Edits to a minibinder against ribosomal protein bS6

The target is small ribosomal subunit protein bS6 from unclassified Acidobacteriota.

Target sequence: MGPAKTQARPGGVDRMLQYETVFIADSTYTDEEIDELIKGYDQVITSAKGKMLKVEKWGKRRLAYAIRRNEEGVYVLMTIECPPSLVKELDRRYRMNDRILRHLVVRVENEAQLGPSPMMKPRPERDELLAEPPLVS

Starting minibinder: GLSDEERLEKAFEYYMQGILEYGYVLQNVDDPEKRKVAEKNYRLARKFLEKVQERYEEVQKKKAKQ

Computed backbone of the complex, before any changes:
Amino acid sequence: MGPAKTQARPGGVDRMLQYETVFIADSTYTDEEIDELIKGYDQVITSAKGKMLKVEKWGKRRLAYAIRRNEEGVYVLMTIECPPSLVKELDRRYRMNDRILRHLVVRVENEAQLGPSPMMKPRPERDELLAEPPLVS
Amino acid sequence: GLSDEERLEKAFEYYMQGILEYGYVLQNVDDPEKRKVAEKNYRLARKFLEKVQERYEEVQKKKAKQ
């Protein structure tokens, strides 16, 4: 009959993880409209106690293929810190906006990568289509 | 050949495609070996895209000075 049940709320808190997210917006967006989009995503992220760590506006660029009759798009990459539960909301917002042509949300894992990369060489500028396919053996 | 600006545009397309394709693997594929390769190539594409953008800005600054 004691209140022992009132203390059973262990774990399960939203941890903050780091993500990189890219979107390609319709080329008819102005720079000001792109800033408004970014500001809106920033507000969603900060409302979840997250943080916008970096914004990289890559500008209007040609697309390799037309998407919905667009031959150009505006590329934005945002590095963010947020709970994983917010990733689904970001994805939903991207999908609900018809003027976002493509998007990606990738979790940034810690630097358990290769250590110093003195043996890695930069790829040539035009190597992806003619290089070994990454998935084919 | 291609002008410097055209080379930079093609390099941007190349590395951005890498970001999108390897990012897709990181988002959707569970195979640890494919993920390891994708993470390495995703990071490399990210670094070179930054270099391409820096070079592009230098070219645009030079044009504005003219």
């Amino acid at each position: 009959m004691g209140p022992a049940k009132t203390q059973a709320r262990p774990g399960g808190v939203d941890r903050m993880l780091q993500y990189e997210t890219v979107f390609i917006a319709d080329s008819t967006y102005t720079d000001e409209e792109i800033d408004e989009l970014i500001k809106g995503y920033d507000q969603v992220i900060t409302s979840a106690k997250g943080k916008m760590l970096k914004v990289e506006k890559w500008g209007k660029r040609r697309l390799a293929y037309a998407i919905r009759r667009n031959e150009e798009g505006v590329y934005v990459l945002m590095t963010i810190e947020c709970p994983p539960s917010l990733v689904k909301e970001l994805d939903r917002r991207y999908r609900m906006n018809d003027r976002i042509l493509r998007h990606l949300v990738v979790r940034v894992e810690n630097e358990a990568q290769l250590g110093p990369s003195p043996m890695m060489k930069p790829r040539p500028e035009r190597d992806e289509l003619l290089a070994e396919p990454p998935l084919v053996s | 050949g291609l002008s410097d600006e055209e080379r930079l545009e093609k390099a941007f397309e190349y590395y951005m495609q890498g970001i999108l394709e390897y990012g897709y693997v990181l988002q959707n594929v569970d195979d640890p070996e494919k993920r390891k390769v994708a993470e390495k190539n995703y990071r490399l594409a990210r670094k070179f895209l930054e270099k391409v953008q820096e070079r592009y800005e230098e070219v645009q600054k030079k044009k504005a000075k003219q």

Every structure and outcome here is a computer prediction, with nothing measured in the lab.

Candidate 1. The starting design is the current lead. Its G23, in helix 1, grazes target L104 and V106, and its R35, in helix 2, forms a salt bridge with target E109. Is G23Y with R35K favourable or unfavourable for binding? Prediction: Strongly unfavourable. The binder can no longer be placed reliably. Tyrosine may need more room than glycine leaves, or lysine may pair less well with E109.

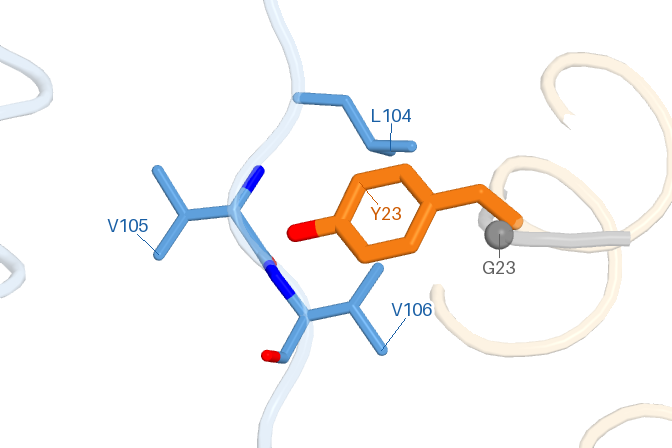
G23Y is overlaid on the earlier pose beside target L104, V105 and V106, with the old residue gray, the new one orange and the target blue. Only one of the repeated predictions is pictured each time, with dashes for its possible hydrogen bonds; the discussion ignores those that don't recur across predictions.

Candidate 2. Binder Q53, in helix 2, rests against target W58 and hydrogen-bonds to target R61. Does Q53L compromise binding relative to the current lead? Prediction: No, it's an improvement, and Q53L is carried forward. Leucine keeps the W58 contact but gives up the hydrogen bond. The pose shifts, and binder R46 parts from target E56 and L77. A nonpolar side chain probably suits the tryptophan ring well enough to outweigh these losses.

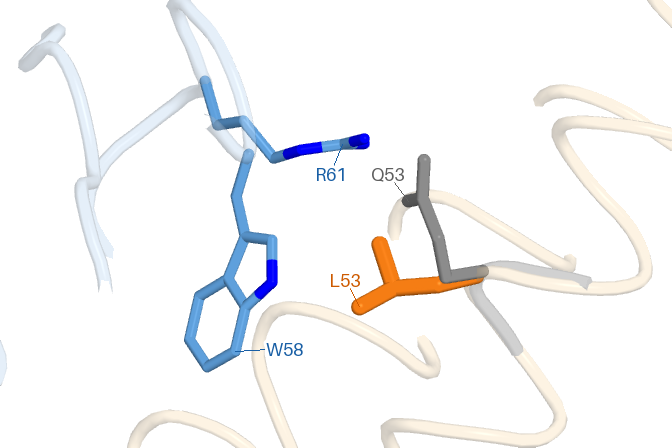
Q53L is shown with the two binders superimposed, beside target W58 and R61.

Candidate 3. Binder L20, in helix 1, leans on target R102, while binder N41, in helix 2, hydrogen-bonds to target S117 and touches M119. Which direction does binding move with L20A and N41R? Prediction: Sharply downward. No dependable pose emerges. Alanine may be too short to reach R102, and arginine may crowd the target loop, but either edit could be responsible.

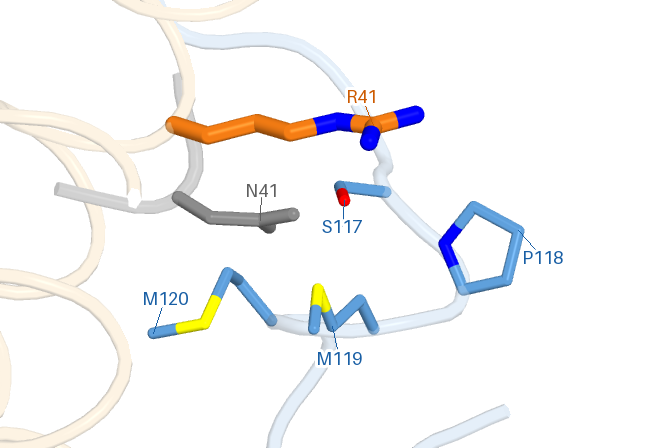
N41R is shown beside target S117, P118, M119 and M120.

Candidate 4. Binder Q27, in helix 1, lies against target L104 and V105 and hydrogen-bonds to the V105 backbone. Binder R43, in helix 2, touches target L114 and forms a salt bridge with E111. Is Q27W with R43M favourable or unfavourable? Prediction: Very unfavourable. In a shifted pose, W27 spreads over target D91, H103, L104 and V105 without the hydrogen bond, and M43 has no lasting partner. Binder R46 regains target E56 and L77, but the lost polar links seem to matter more.

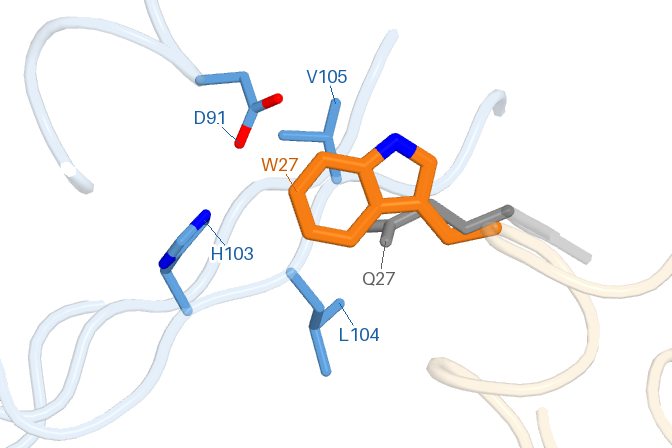
Q27W is shown with target D91, H103, L104 and V105.

Candidate 5. Here only binder Q27, the partner of the target V105 backbone, is replaced. Does Q27W alone compromise binding? Prediction: Yes, it compromises it. W27 touches target D91 and V105, the pose shifts, and binder R43 loses its packing against target E111. A large ring appears to be a poor substitute for the backbone hydrogen bond. The drop is smaller than in candidate 4, suggesting that R43M adds harm there.

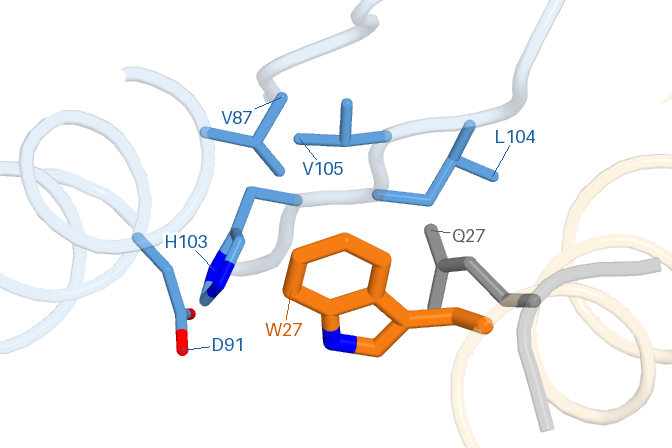
Q27W is shown among target V87, D91, H103, L104 and V105.

Candidate 6. Binder F12, in helix 1, nestles against target W58, R61 and Y75, and binder L49, in helix 2, also meets W58. Which direction does binding move with F12D and L49Y? Prediction: Downward. D12 forms a salt bridge with R61, while Y49 keeps W58 and hydrogen-bonds to R61. As the pose shifts, binder L44 and R46 reach target M120 and W58 respectively, and binder R43 loses its packing against target E111. The new contacts may not repay the loss of the phenyl ring, though the edits are not separated.

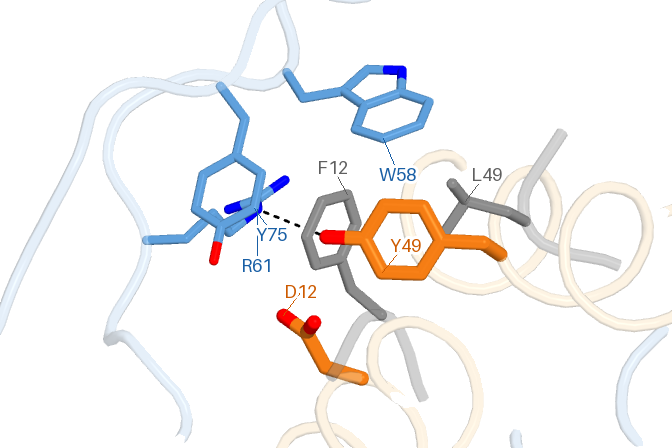
F12D and L49Y are shown with target W58, R61 and Y75.

Candidate 7. Binder E21, in helix 1, forms a salt bridge with target R102. Binder Y42, in helix 2, hydrogen-bonds to target E20 and rests on V106. Is E21K with Y42N favourable or unfavourable? Prediction: Strongly unfavourable. The binder's placement becomes uncertain. Lysine could repel R102, and asparagine is probably too small to serve both of the tyrosine's partners.

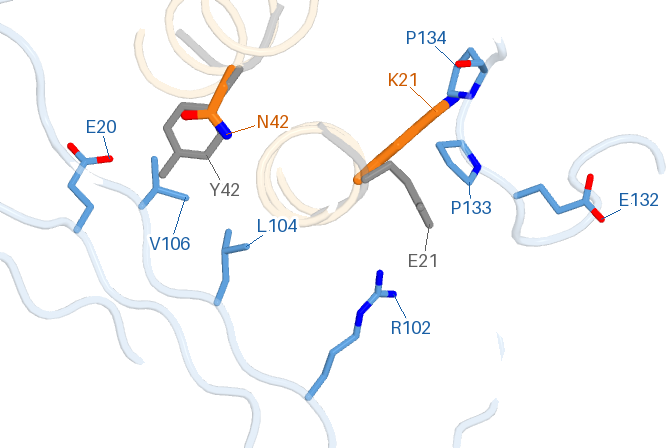
E21K and Y42N are overlaid on the earlier pose near target E20, R102, L104 and V106.

Candidate 8. Binder Q27 holds the target V105 backbone, and binder R46, in helix 2, forms a salt bridge with target E20. Do Q27L and R46K compromise binding relative to the current lead? Prediction: Yes, severely. There is no trustworthy pose to inspect. Leucine's side chain cannot hydrogen-bond, and lysine keeps the charge without arginine's reach or forked tip, so either may contribute.

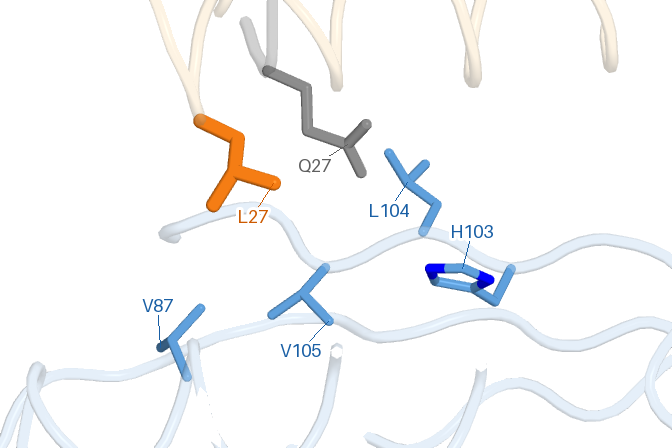
Q27L is shown beside target V87, H103, L104 and V105.

Candidate 9. In helix 2, binder E39 only brushes target L114, and binder K65 has no regular partner. Which direction does binding move with E39Y and K65A? Prediction: Upward, and both edits join Q53L in the current lead. Y39 lies against target V108, E109 and L114 and hydrogen-bonds to the E109 backbone, while A65 stays unengaged. The pose shifts, and binder E21 gains a salt bridge with target R123. A neutral ring plausibly suits this partly nonpolar, partly acidic patch better than glutamate, although neither edit is tested alone.

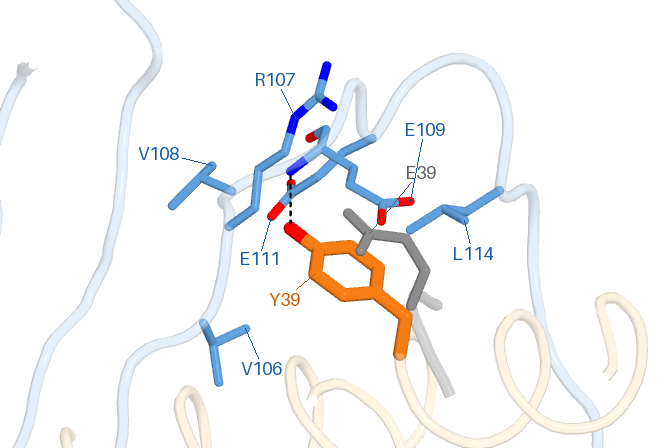
E39Y is shown near target V108, E109, E111 and L114.

Candidate 10. Binder E58, in helix 2, makes no persistent contact with the target. Is E58K favourable or unfavourable? Prediction: Neither; it looks neutral, and the edit is not kept. K58 also finds no partner, which may be why the charge reversal is tolerated. Binder Y14 loses target P122 and binder E21 loses its bridge to target R123, apparently at little cost.

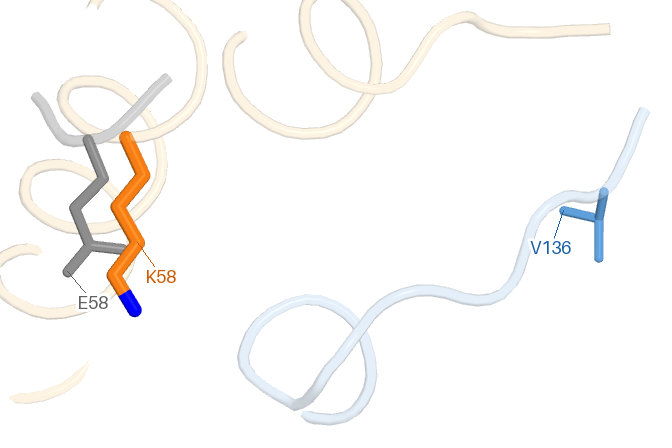
E58K is shown with target V136.

Candidate 11. Binder F12 still sits against target W58, R61 and Y75. Does F12Y, which adds a hydroxyl, compromise binding? Prediction: Yes, greatly. Y12 retains only R61 and the pose shifts. Binder R46 gains a bridge to target E56, while the same Y14 and E21 contacts lapse as in candidate 10. Both tyrosine and aspartate at this position lose W58 and Y75, suggesting that the site prefers a wholly nonpolar ring.

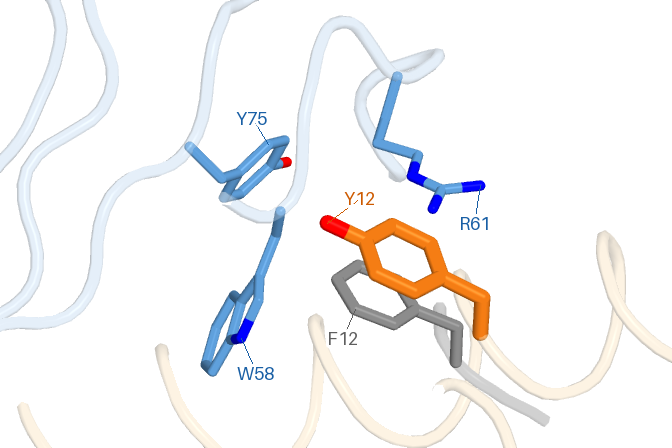
F12Y is shown among target W58, R61 and Y75.

Candidate 12. In helix 1, binder K10 skims target R126, and binder L20 leans on target R102. Which direction does binding move with K10I and L20R? Prediction: Downward. I10 has no stable contact, R20 sits close to R102, and the shifted pose parts binder Y14 from target P122. Repulsion between the arginines is a plausible cause, but a share for K10I cannot be excluded.

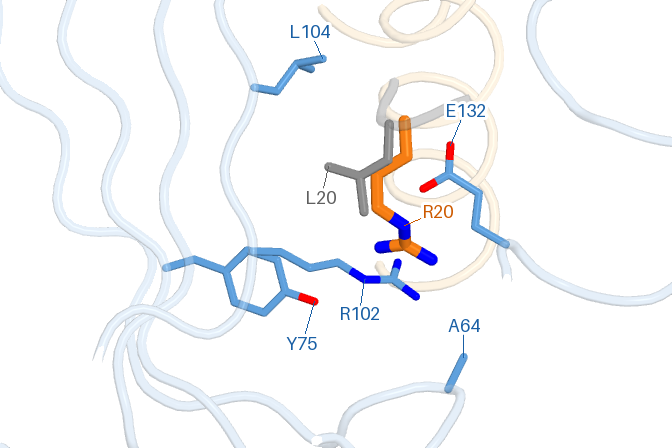
L20R is shown near target Y75, R102, L104 and E132.

Candidate 13. Early in helix 1, binder D4 just reaches target L135, and binder R7 lies along target L129 and L135. Is D4F with R7M favourable or unfavourable? Prediction: Very unfavourable. Neither new side chain settles on the target. The pose shifts, bringing binder Y15 to target E20 and L77 and binder I19 to target V106, while binder Y14, M16 and Q27 lose target P122, W58 and L104 respectively. R7 may help hold the target's tail, but its role is not isolated.

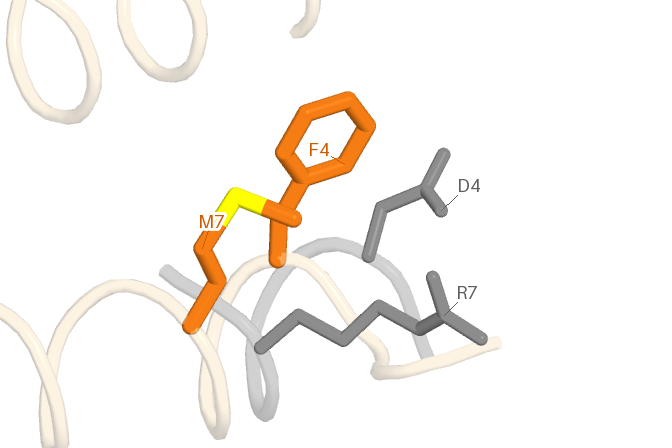
D4F and R7M are shown with the binders superimposed and no target residue near enough to draw.

Candidate 14. Binder I19, in helix 1, lightly touches target L104, and binder L53 rests on target W58. Do I19Y and L53I compromise binding relative to the current lead? Prediction: Yes, by a wide margin. Y19 presses against L104 and hydrogen-bonds to its backbone, and I53 keeps W58, so the local contacts do not explain the drop. The cost may lie in the shifted pose, which gains some packing but separates binder M16 from target W58, among other losses.

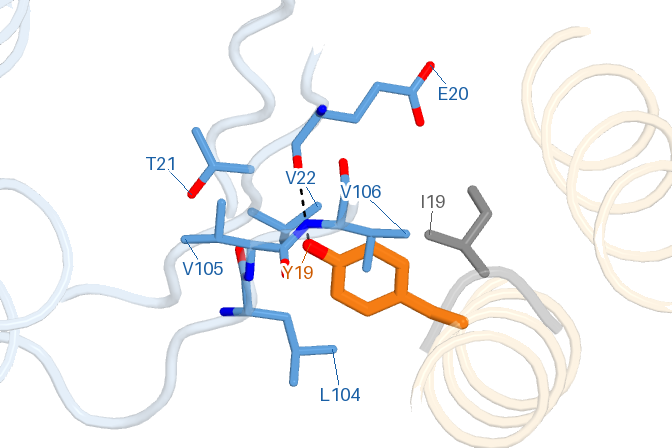
I19Y is shown beside target E20, V22, L104 and V106.

Candidate 15. Binder L8, in helix 1, touches target L135, and binder R46 pairs with target E20. Which direction does binding move with L8Y and R46E? Prediction: Steeply downward. Y8 keeps L135, E46 puts a negative charge beside E20, and binder Y56 loses target R61. Trading a salt bridge for repulsion is a likely explanation, though L8Y may also contribute.

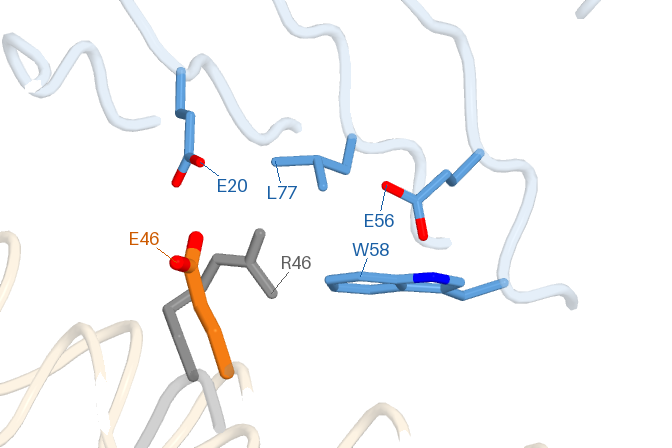
R46E is shown with target E20, E56, W58 and L77.

Candidate 16. Binder Y15, in helix 1, lies against target L130. Is Y15R favourable or unfavourable? Prediction: Neither; it roughly matches the current lead and is not kept. R15 makes only glancing contact with target E125 and L129, the pose shifts, and binder Y14 loses target P122. The tyrosine's contact with this loop seems dispensable.

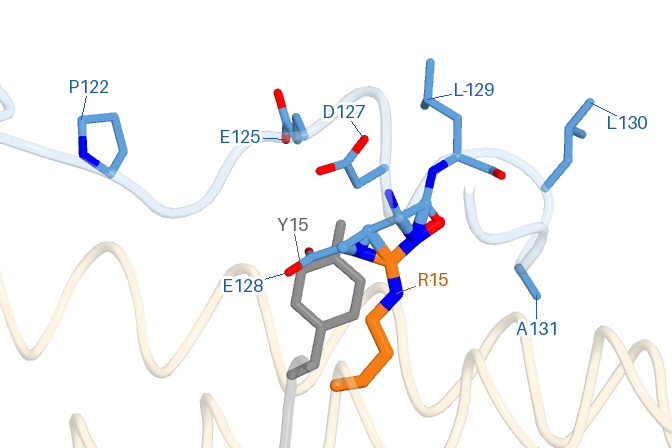
Y15R is shown near target P122, E125, L129 and L130.

The best design overall is candidate 9, which carries E39Y, Q53L and K65A. It is predicted to bind far better than the start, and its interface is modelled with confidence.

Final sequence: GLSDEERLEKAFEYYMQGILEYGYVLQNVDDPEKRKVAYKNYRLARKFLEKVLERYEEVQKKKAAQ

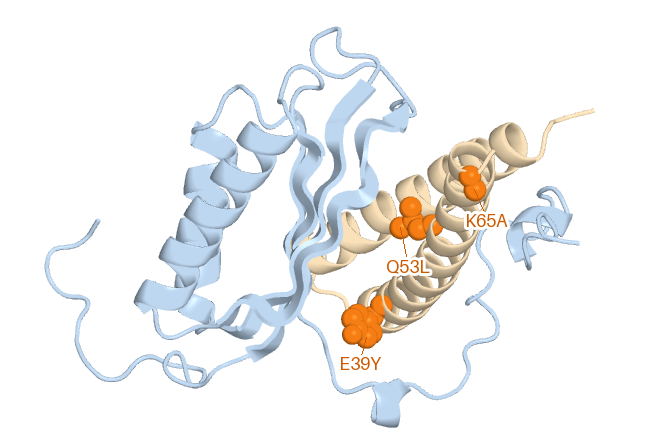
The final complex is shown with the target pale blue, the binder pale orange and the side chains that differ from the start as orange spheres.

What does this target want from a binder? The predictions favour nonpolar cover for target W58 and Y75, supplied by binder F12, M16, L49 and L53. Single edits give the clearest evidence: phenylalanine is much preferred to tyrosine at position 12, and leucine is preferred to glutamine at 53. Along the target strand at L104 to V106, binder L26 and Y42 provide packing, and position 27 fares best as a glutamine that reaches the V105 backbone.

Near the target's acidic E20 and E111, the predictions favour keeping binder Y42 as a hydrogen-bond donor and R43 and R46 as positive partners. They also favour tyrosine at binder position 39, against target V108, E109 and L114, and leucine at binder position 20, beside target R102. Binder R7 and N41, which meet the target's tail, look worth keeping too. These preferences come from paired edits and are less certain, while binder positions 15 and 58 each tolerate the positive residue tried.

The predictions argue against polar groups at binder position 12, tryptophan at 27, and probably bulky rings at 19 and 23 or like charges facing target E20 and R102. New contacts alone are a poor guide, since several candidates gain them and are still expected to bind less well.